Scientist: How does a nanobody fit a site where aromatic and oily side chains lie among charged ones? The target is a nuclear transport factor 2 family protein from Xanthomonadaceae.

Target sequence: MRTALRSLAFAAALLAVPAAMAQTSDRDAVDRIMQTFLAAYPTADGAAVSQVFHKDGVMIGYSPARGSALLQRTGQELAEGFNGTPAANEDKRKRTYEIVDIAENLAAVRVNLDYPGWRGVDYIVLLKTDGQWQMISKTWTGVLTSNTP

Starting nanobody: QVQLVESGGGLVQAGGSLRLSCAASGNISDFSIVGWYRQTPGSQRELVATIVLYKRRGAGNTNYVDSVKGRFTISGDNAKNTVYLQMSSLKPEDTAVYYCNLLDYGKAFDGAEEYWGQGTQVTVSS

Structure prediction before any mutation:
Amino acid sequence: MRTALRSLAFAAALLAVPAAMAQTSDRDAVDRIMQTFLAAYPTADGAAVSQVFHKDGVMIGYSPARGSALLQRTGQELAEGFNGTPAANEDKRKRTYEIVDIAENLAAVRVNLDYPGWRGVDYIVLLKTDGQWQMISKTWTGVLTSNTP
Amino acid sequence: QVQLVESGGGLVQAGGSLRLSCAASGNISDFSIVGWYRQTPGSQRELVATIVLYKRRGAGNTNYVDSVKGRFTISGDNAKNTVYLQMSSLKPEDTAVYYCNLLDYGKAFDGAEEYWGQGTQVTVSS
Repeated sequence: MRTALRSLAFAAALLAVPAAMAQTSDRDAVDRIMQTFLAAYPTADGAAVSQVFHKDGVMIGYSPARGSALLQRTGQELAEGFNGTPAANEDKRKRTYEIVDIAENLAAVRVNLDYPGWRGVDYIVLLKTDGQWQMISKTWTGVLTSNTP
Repeated sequence: QVQLVESGGGLVQAGGSLRLSCAASGNISDFSIVGWYRQTPGSQRELVATIVLYKRRGAGNTNYVDSVKGRFTISGDNAKNTVYLQMSSLKPEDTAVYYCNLLDYGKAFDGAEEYWGQGTQVTVSS
């Protein structure tokens, strides 16, 4: 009886891994992915994008100021666009992000974009499959700010 | 660095035609949107037409404001990095300075480098 009670208490302690520790691990992983993704911009590092954005994922966006249609790329096409040549004004482009939620194997991240002449937002969705997080979608919009009279 | 050079403006009688050209030089990504805008004194620039350009896939969707539909046609020539605005059935109210605008979206599709031309005058006489 004493040995069985110790075994049950030990097994219960092992099974009682706190949800806060699991979510902290998931939050750290999502943070690392977002840091990897945002760090790809200064050098237009397509390999870094391919590392974190699923090749069959979807990027889709809309710019209402231009009357344009929806602009759509796969994750592979997005990564190919990071071709080693950053934007001419990259040093003036500012990006911040906030993890909006992590629920089971799903995460949502908001990215705020503050560029010369452009203000925008991304909503990014990530999935954890086989214990690994990846970006699967990026939906964006934004407005031109340089034409204000 | 991208530079835009507009040409083809001038004086034309009502009912006439002009073709504007916007030649782009410099390193343009695989994806851009080119637009023609126009402006009369005392007003904001008004969008006229847009075209989506893919270097690898050619020209994509076009869009027009209602006042020019059926009269104006925007087209692209990726080999020359040039966009055209064919203007037909011109009216005196089409008189304006016409500007070419290029948004280069290539890296991320979440913000563009914006370039403007210097503008070309179109004057439609009655």

Colleague: It has to cover nonpolar surface without stranding charges. All structures and binding outcomes here are predictions, so they may be mistaken. Each variant is compared with the template, the best design so far. Numbering runs sequentially along each chain, without an antibody scheme.

Scientist: What happens with the binder replacements R57I in CDR2 and L103D and Y105W in CDR3?

Colleague: The variant ranks lower, with no reliable pose. In the template, R57 sits near the like charge of target R73, L103 touches target R66 and L144, and Y105 hydrogen-bonds to target S63 while resting on L71 and W140. Disturbing those CDR3 contacts may be costly, but no replacement is isolated.

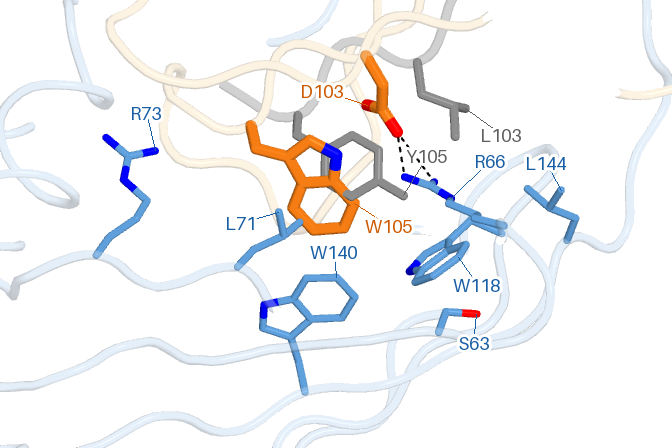
Y105W and L103D near target S63, R66, L71 and W140, with old side chains gray, new ones orange and target residues blue. Only one of the repeated predictions is pictured each time, with dashes for its possible hydrogen bonds; a bond that most other predictions lack is treated as absent in the text.

Scientist: And D110I, A112G and E113Q, all in CDR3?

Colleague: Together they rank lower, and their placement is uncertain. The template's D110 hydrogen-bonds to target Y41 and pairs with target K138, A112 makes little contact, and E113 bonds to the target backbone at A88 and N89. Removing both acids may upset this polar network.

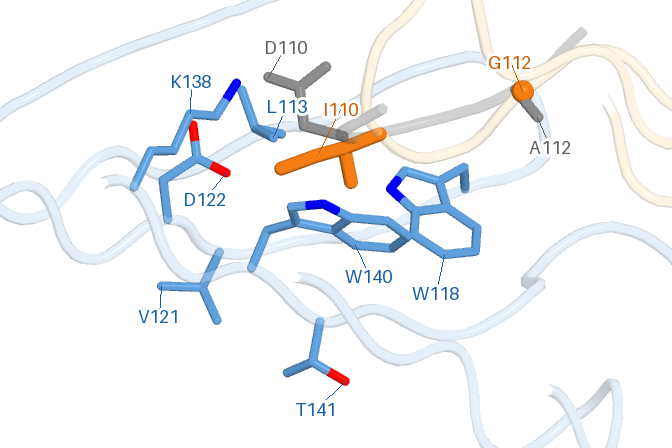
D110I and A112G near target L113, W118, D122 and K138.

Scientist: What about F109H in the same loop?

Colleague: It ranks about level. Phenylalanine lies against target M59, R73 and W140. Histidine touches target M59 and L78 and keeps the backbone bond to W140, though binder D110 loses its bond to target Y41. A smaller, more polar ring seems tolerated.

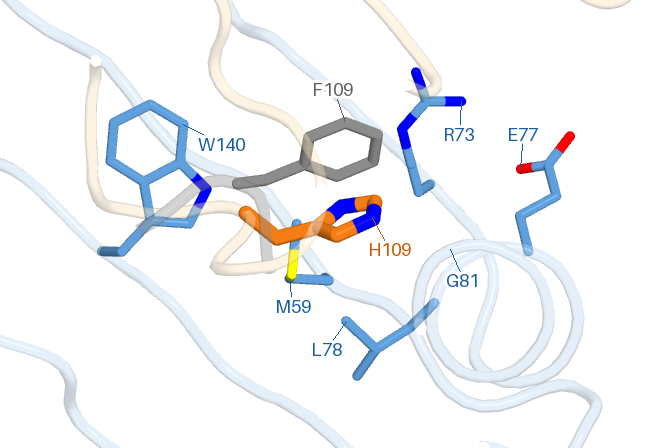
F109H among target M59, R73, L78 and W140.

Scientist: How does N27Y in CDR1 fare?

Colleague: The rank hardly moves. Asparagine only grazes target T85, and tyrosine finds no lasting partner, suggesting a peripheral position. Elsewhere, binder D110 trades its salt bridge with target K138 for packing against Y41.

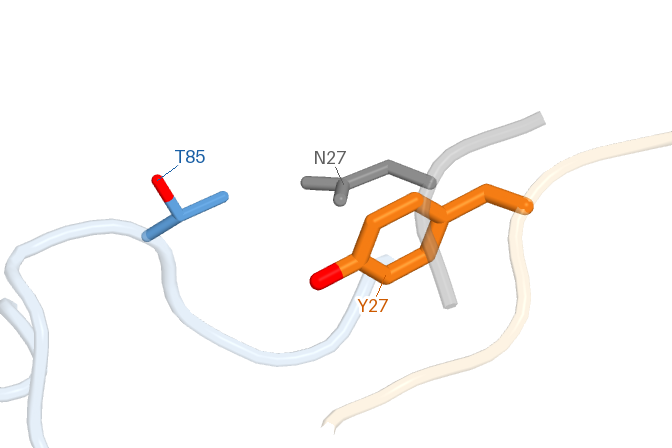
N27Y with target T85.

Scientist: And R57Q in CDR2?

Colleague: That ranks about the same. Glutamine removes a positive charge beside target R73 and only brushes it, while binder D110 switches its salt bridge from target K138 to R95. Any repulsion relieved appears unimportant.

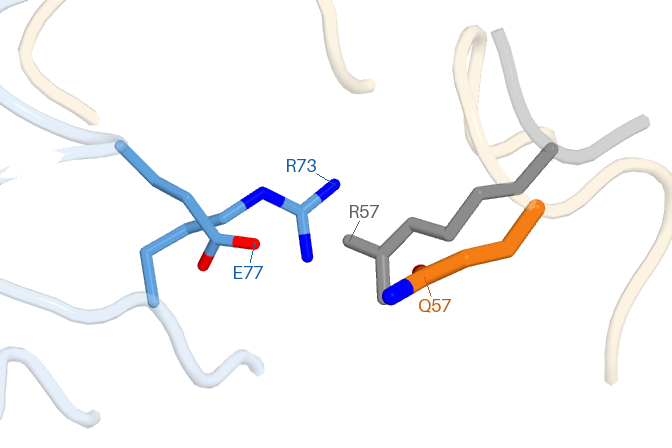
R57Q near target R73 and E77.

Scientist: Suppose I33V in CDR1 comes with F109Y and D110I?

Colleague: The combination ranks lower. It alters I33's contact with target L71, the ring at 109 and D110's polar bonds, and no dependable pose shows what replaces them. D110I is shared with an earlier lower-ranked variant, which is suggestive but inconclusive.

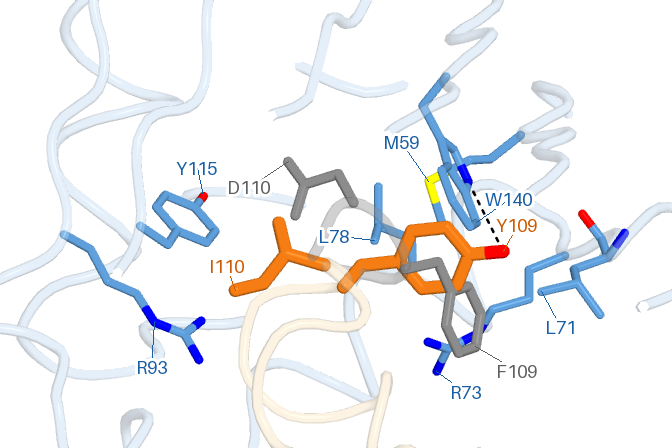
D110I and F109Y near target M59, R73, R93 and Y115.

Scientist: What does D110V do alone?

Colleague: It ranks lower, without a settled pose. Aspartate touches target L113 but also bonds to target Y41 and K138, which valine's side chain cannot do. A branched, oily group probably sits poorly among those polar partners.

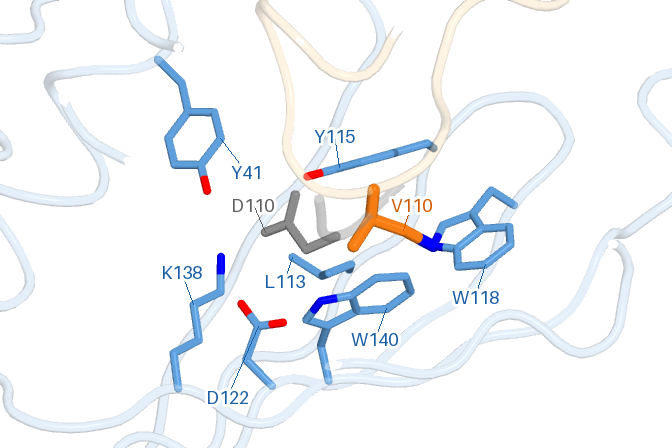
D110V among target Y41, L113, Y115 and K138.

Scientist: How about R56F in CDR2, with N101G and F109Y in CDR3?

Colleague: This set ranks lower, so the starting design remains the template. The replacements remove the side chains behind R56's salt bridge to target E80 and N101's hydrogen bond to target R66. Either could matter, but the new pose is too uncertain to interpret.

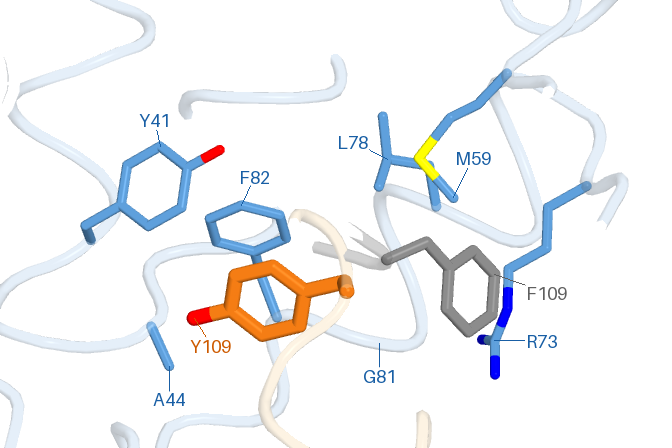
F109Y near target M59, R73, L78 and F82.

Scientist: What comes of F31V in CDR1?

Colleague: It ranks higher and becomes the template. Valine keeps phenylalanine's contact with target L71 and adds R73. Binder E113 gains a salt bridge to target R93, and F109 and D110 gain packing on target Q72 and Y41 respectively, while binder Y54 stops leaning on target R73. The smaller side chain may let neighbouring loops settle differently.

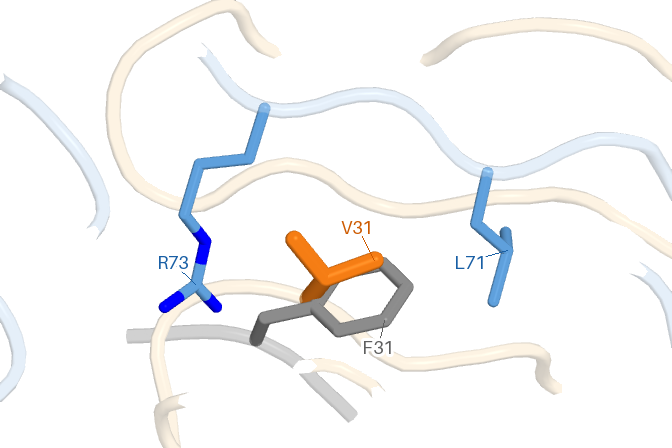
F31V beside target L71 and R73.

Scientist: And D110G on that template?

Colleague: Its rank is essentially unchanged. Glycine gives up hydrogen bonds to target Y41 and Y115, but keeps the backbone bond to W118 and removes a like charge near target D122. Those effects may offset each other. The acid looks dispensable here, so valine's problem may have been its shape and oiliness. D110 stays.

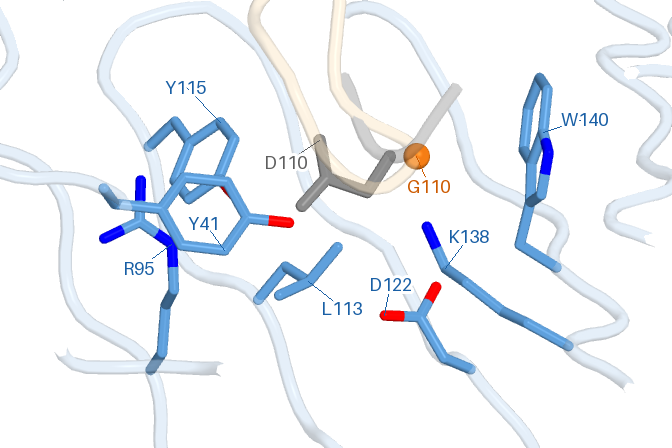
D110G near target Y41, Y115 and D122.

Scientist: What about I33K in CDR1?

Colleague: It ranks far lower, and no trustworthy pose emerges. Isoleucine rests against target L71. Lysine would bring a charge to that nonpolar contact, near the positive target R66, which plausibly explains the drop.

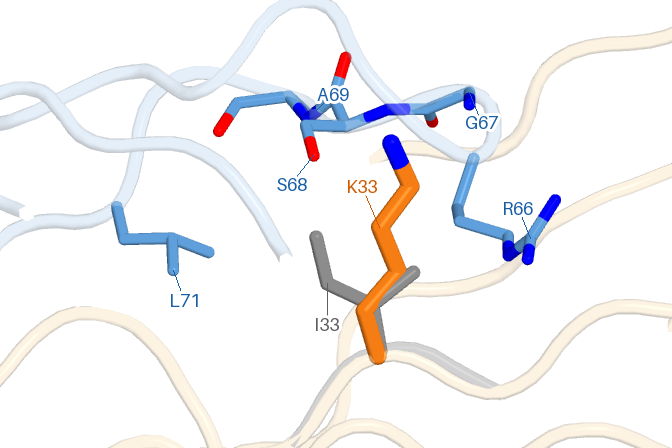
I33K laid onto the earlier design's pose, near target R66, S68 and L71.

Scientist: How does K107N in CDR3 compare?

Colleague: This variant ranks higher and is carried forward. Lysine touches target G81 and F82 and makes hydrogen bonds involving target R73 and T85, whereas asparagine retains only the G81 contact. The contacts don't explain the gain.

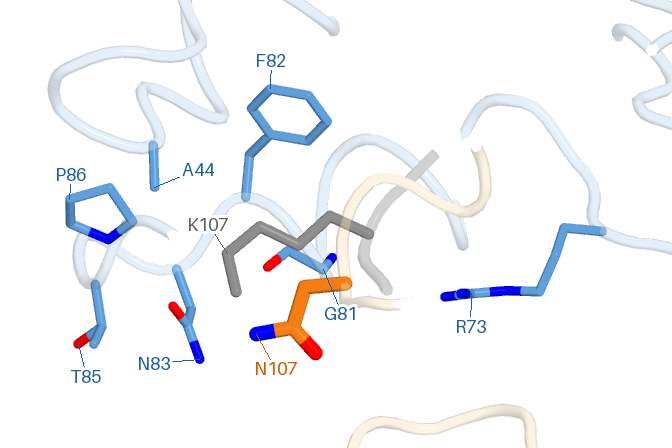
K107N near target G81, F82 and T85.

Scientist: And Y54D in CDR2?

Colleague: Y54D ranks higher and joins the template. Tyrosine's hydrogen bond to the backbone of target Q72 gives way to a salt bridge with target R73. Binder R56 gains packing on target R73 and E77, and binder N101 bonds to target R66, although binder D30 loses its own bridge to R73. An acid here seems well placed to complement that arginine.

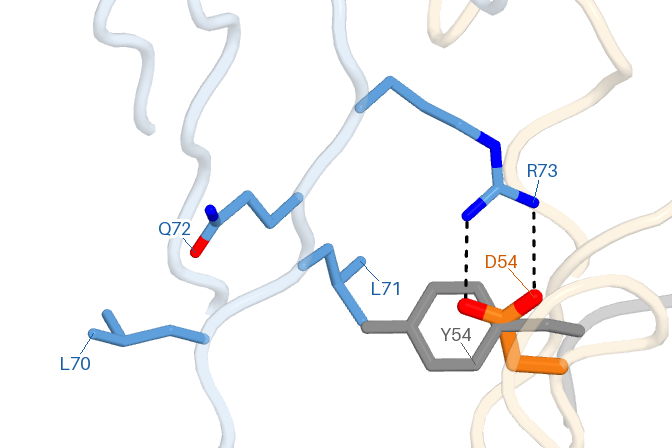
Y54D beside target Q72 and R73.

Scientist: What does I33L do?

Colleague: It ranks alongside the template, which keeps isoleucine. Packing shifts from target R66 and L71 to R66 and S68, and binder N101 loses its hydrogen bond. Given the lysine result, nonpolar character may matter more than exact branching.

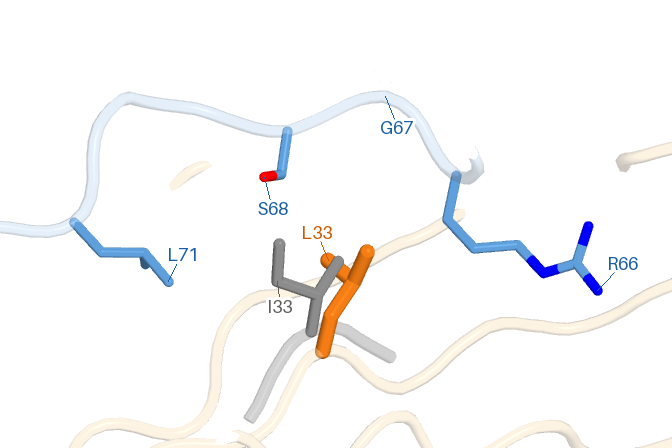
I33L near target R66, S68 and L71.

Scientist: Suppose T50G and D54E in CDR2 accompany D110W?

Colleague: That variant ranks lower. Glycine loses threonine's faint touch on target R66, and glutamate preserves the bridge to target R73. Tryptophan spreads across target Y41, F82, P86 and their neighbours, but forfeits aspartate's salt bridges to target R93 and R95 and its hydrogen bond to Y115. Bulk may suit this position poorly, though the other replacements could contribute.

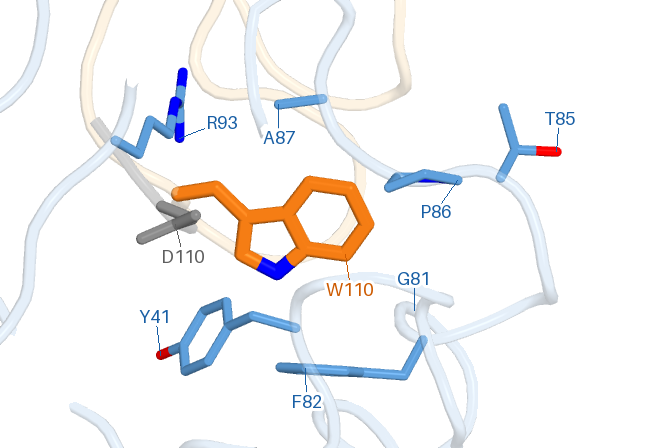
D110W among target Y41, F82, P86 and R93.

Scientist: And V31Y with F109Y and G111S?

Colleague: These rank higher, and all are kept. Y31 maintains valine's contact with target L71. Y109 still lies against target M59, L71 and R73, trades packing on W140 for L78, and adds a hydrogen bond to R73 and a backbone bond to W140. S111 nestles against target Y115 and W118, which glycine only skims, and binder D30 regains its bridge to target R73. No single replacement can take the credit, especially as F109Y also appears in lower-ranked combinations.

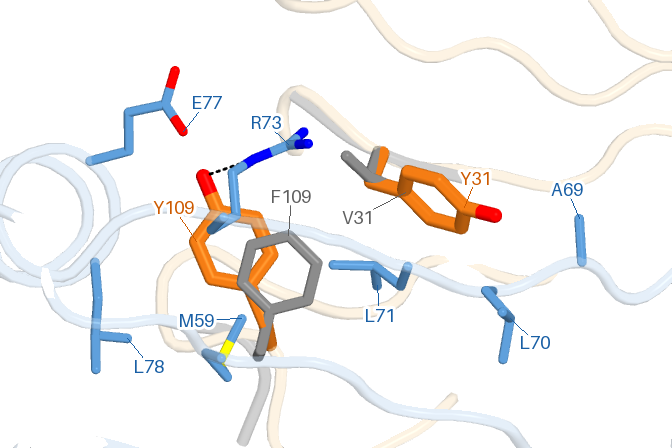
F109Y and V31Y near target M59, L71, R73 and L78.

Scientist: Which design is best overall?

Colleague: That last variant, which ranks far higher than the start and has a confidently predicted interface. It carries F31Y, Y54D, K107N, F109Y and G111S.

Final sequence: QVQLVESGGGLVQAGGSLRLSCAASGNISDYSIVGWYRQTPGSQRELVATIVLDKRRGAGNTNYVDSVKGRFTISGDNAKNTVYLQMSSLKPEDTAVYYCNLLDYGNAYDSAEEYWGQGTQVTVSS

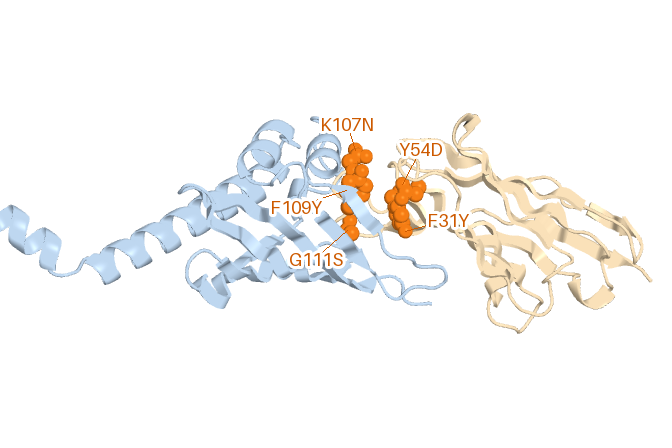
The whole final complex, with the target pale blue, the binder pale orange and side chains that differ from the start as orange spheres.

Scientist: So what does this target want from a binder?

Colleague: The predictions favor a CDR3 with aromatic rings at 105 and 109 covering target M59, L71 and W140, followed by small residues at 110 to 112 against target Y115 and W118. Position 110 accepts aspartate or glycine, and asparagine is preferred to lysine at 107.

Around that core, they favor aspartate at binder 54 facing target R73, and isoleucine or leucine at 33. Position 31 covers target L71 with valine or, in the final combination, tyrosine. The best model also retains binder R56 paired with target E80 and binder N101 bonded to target R66, although neither is varied alone.

The clearest things to avoid are lysine at 33 and valine at 110. Isoleucine and tryptophan at 110 also look unfavorable, on the weaker evidence of combined replacements.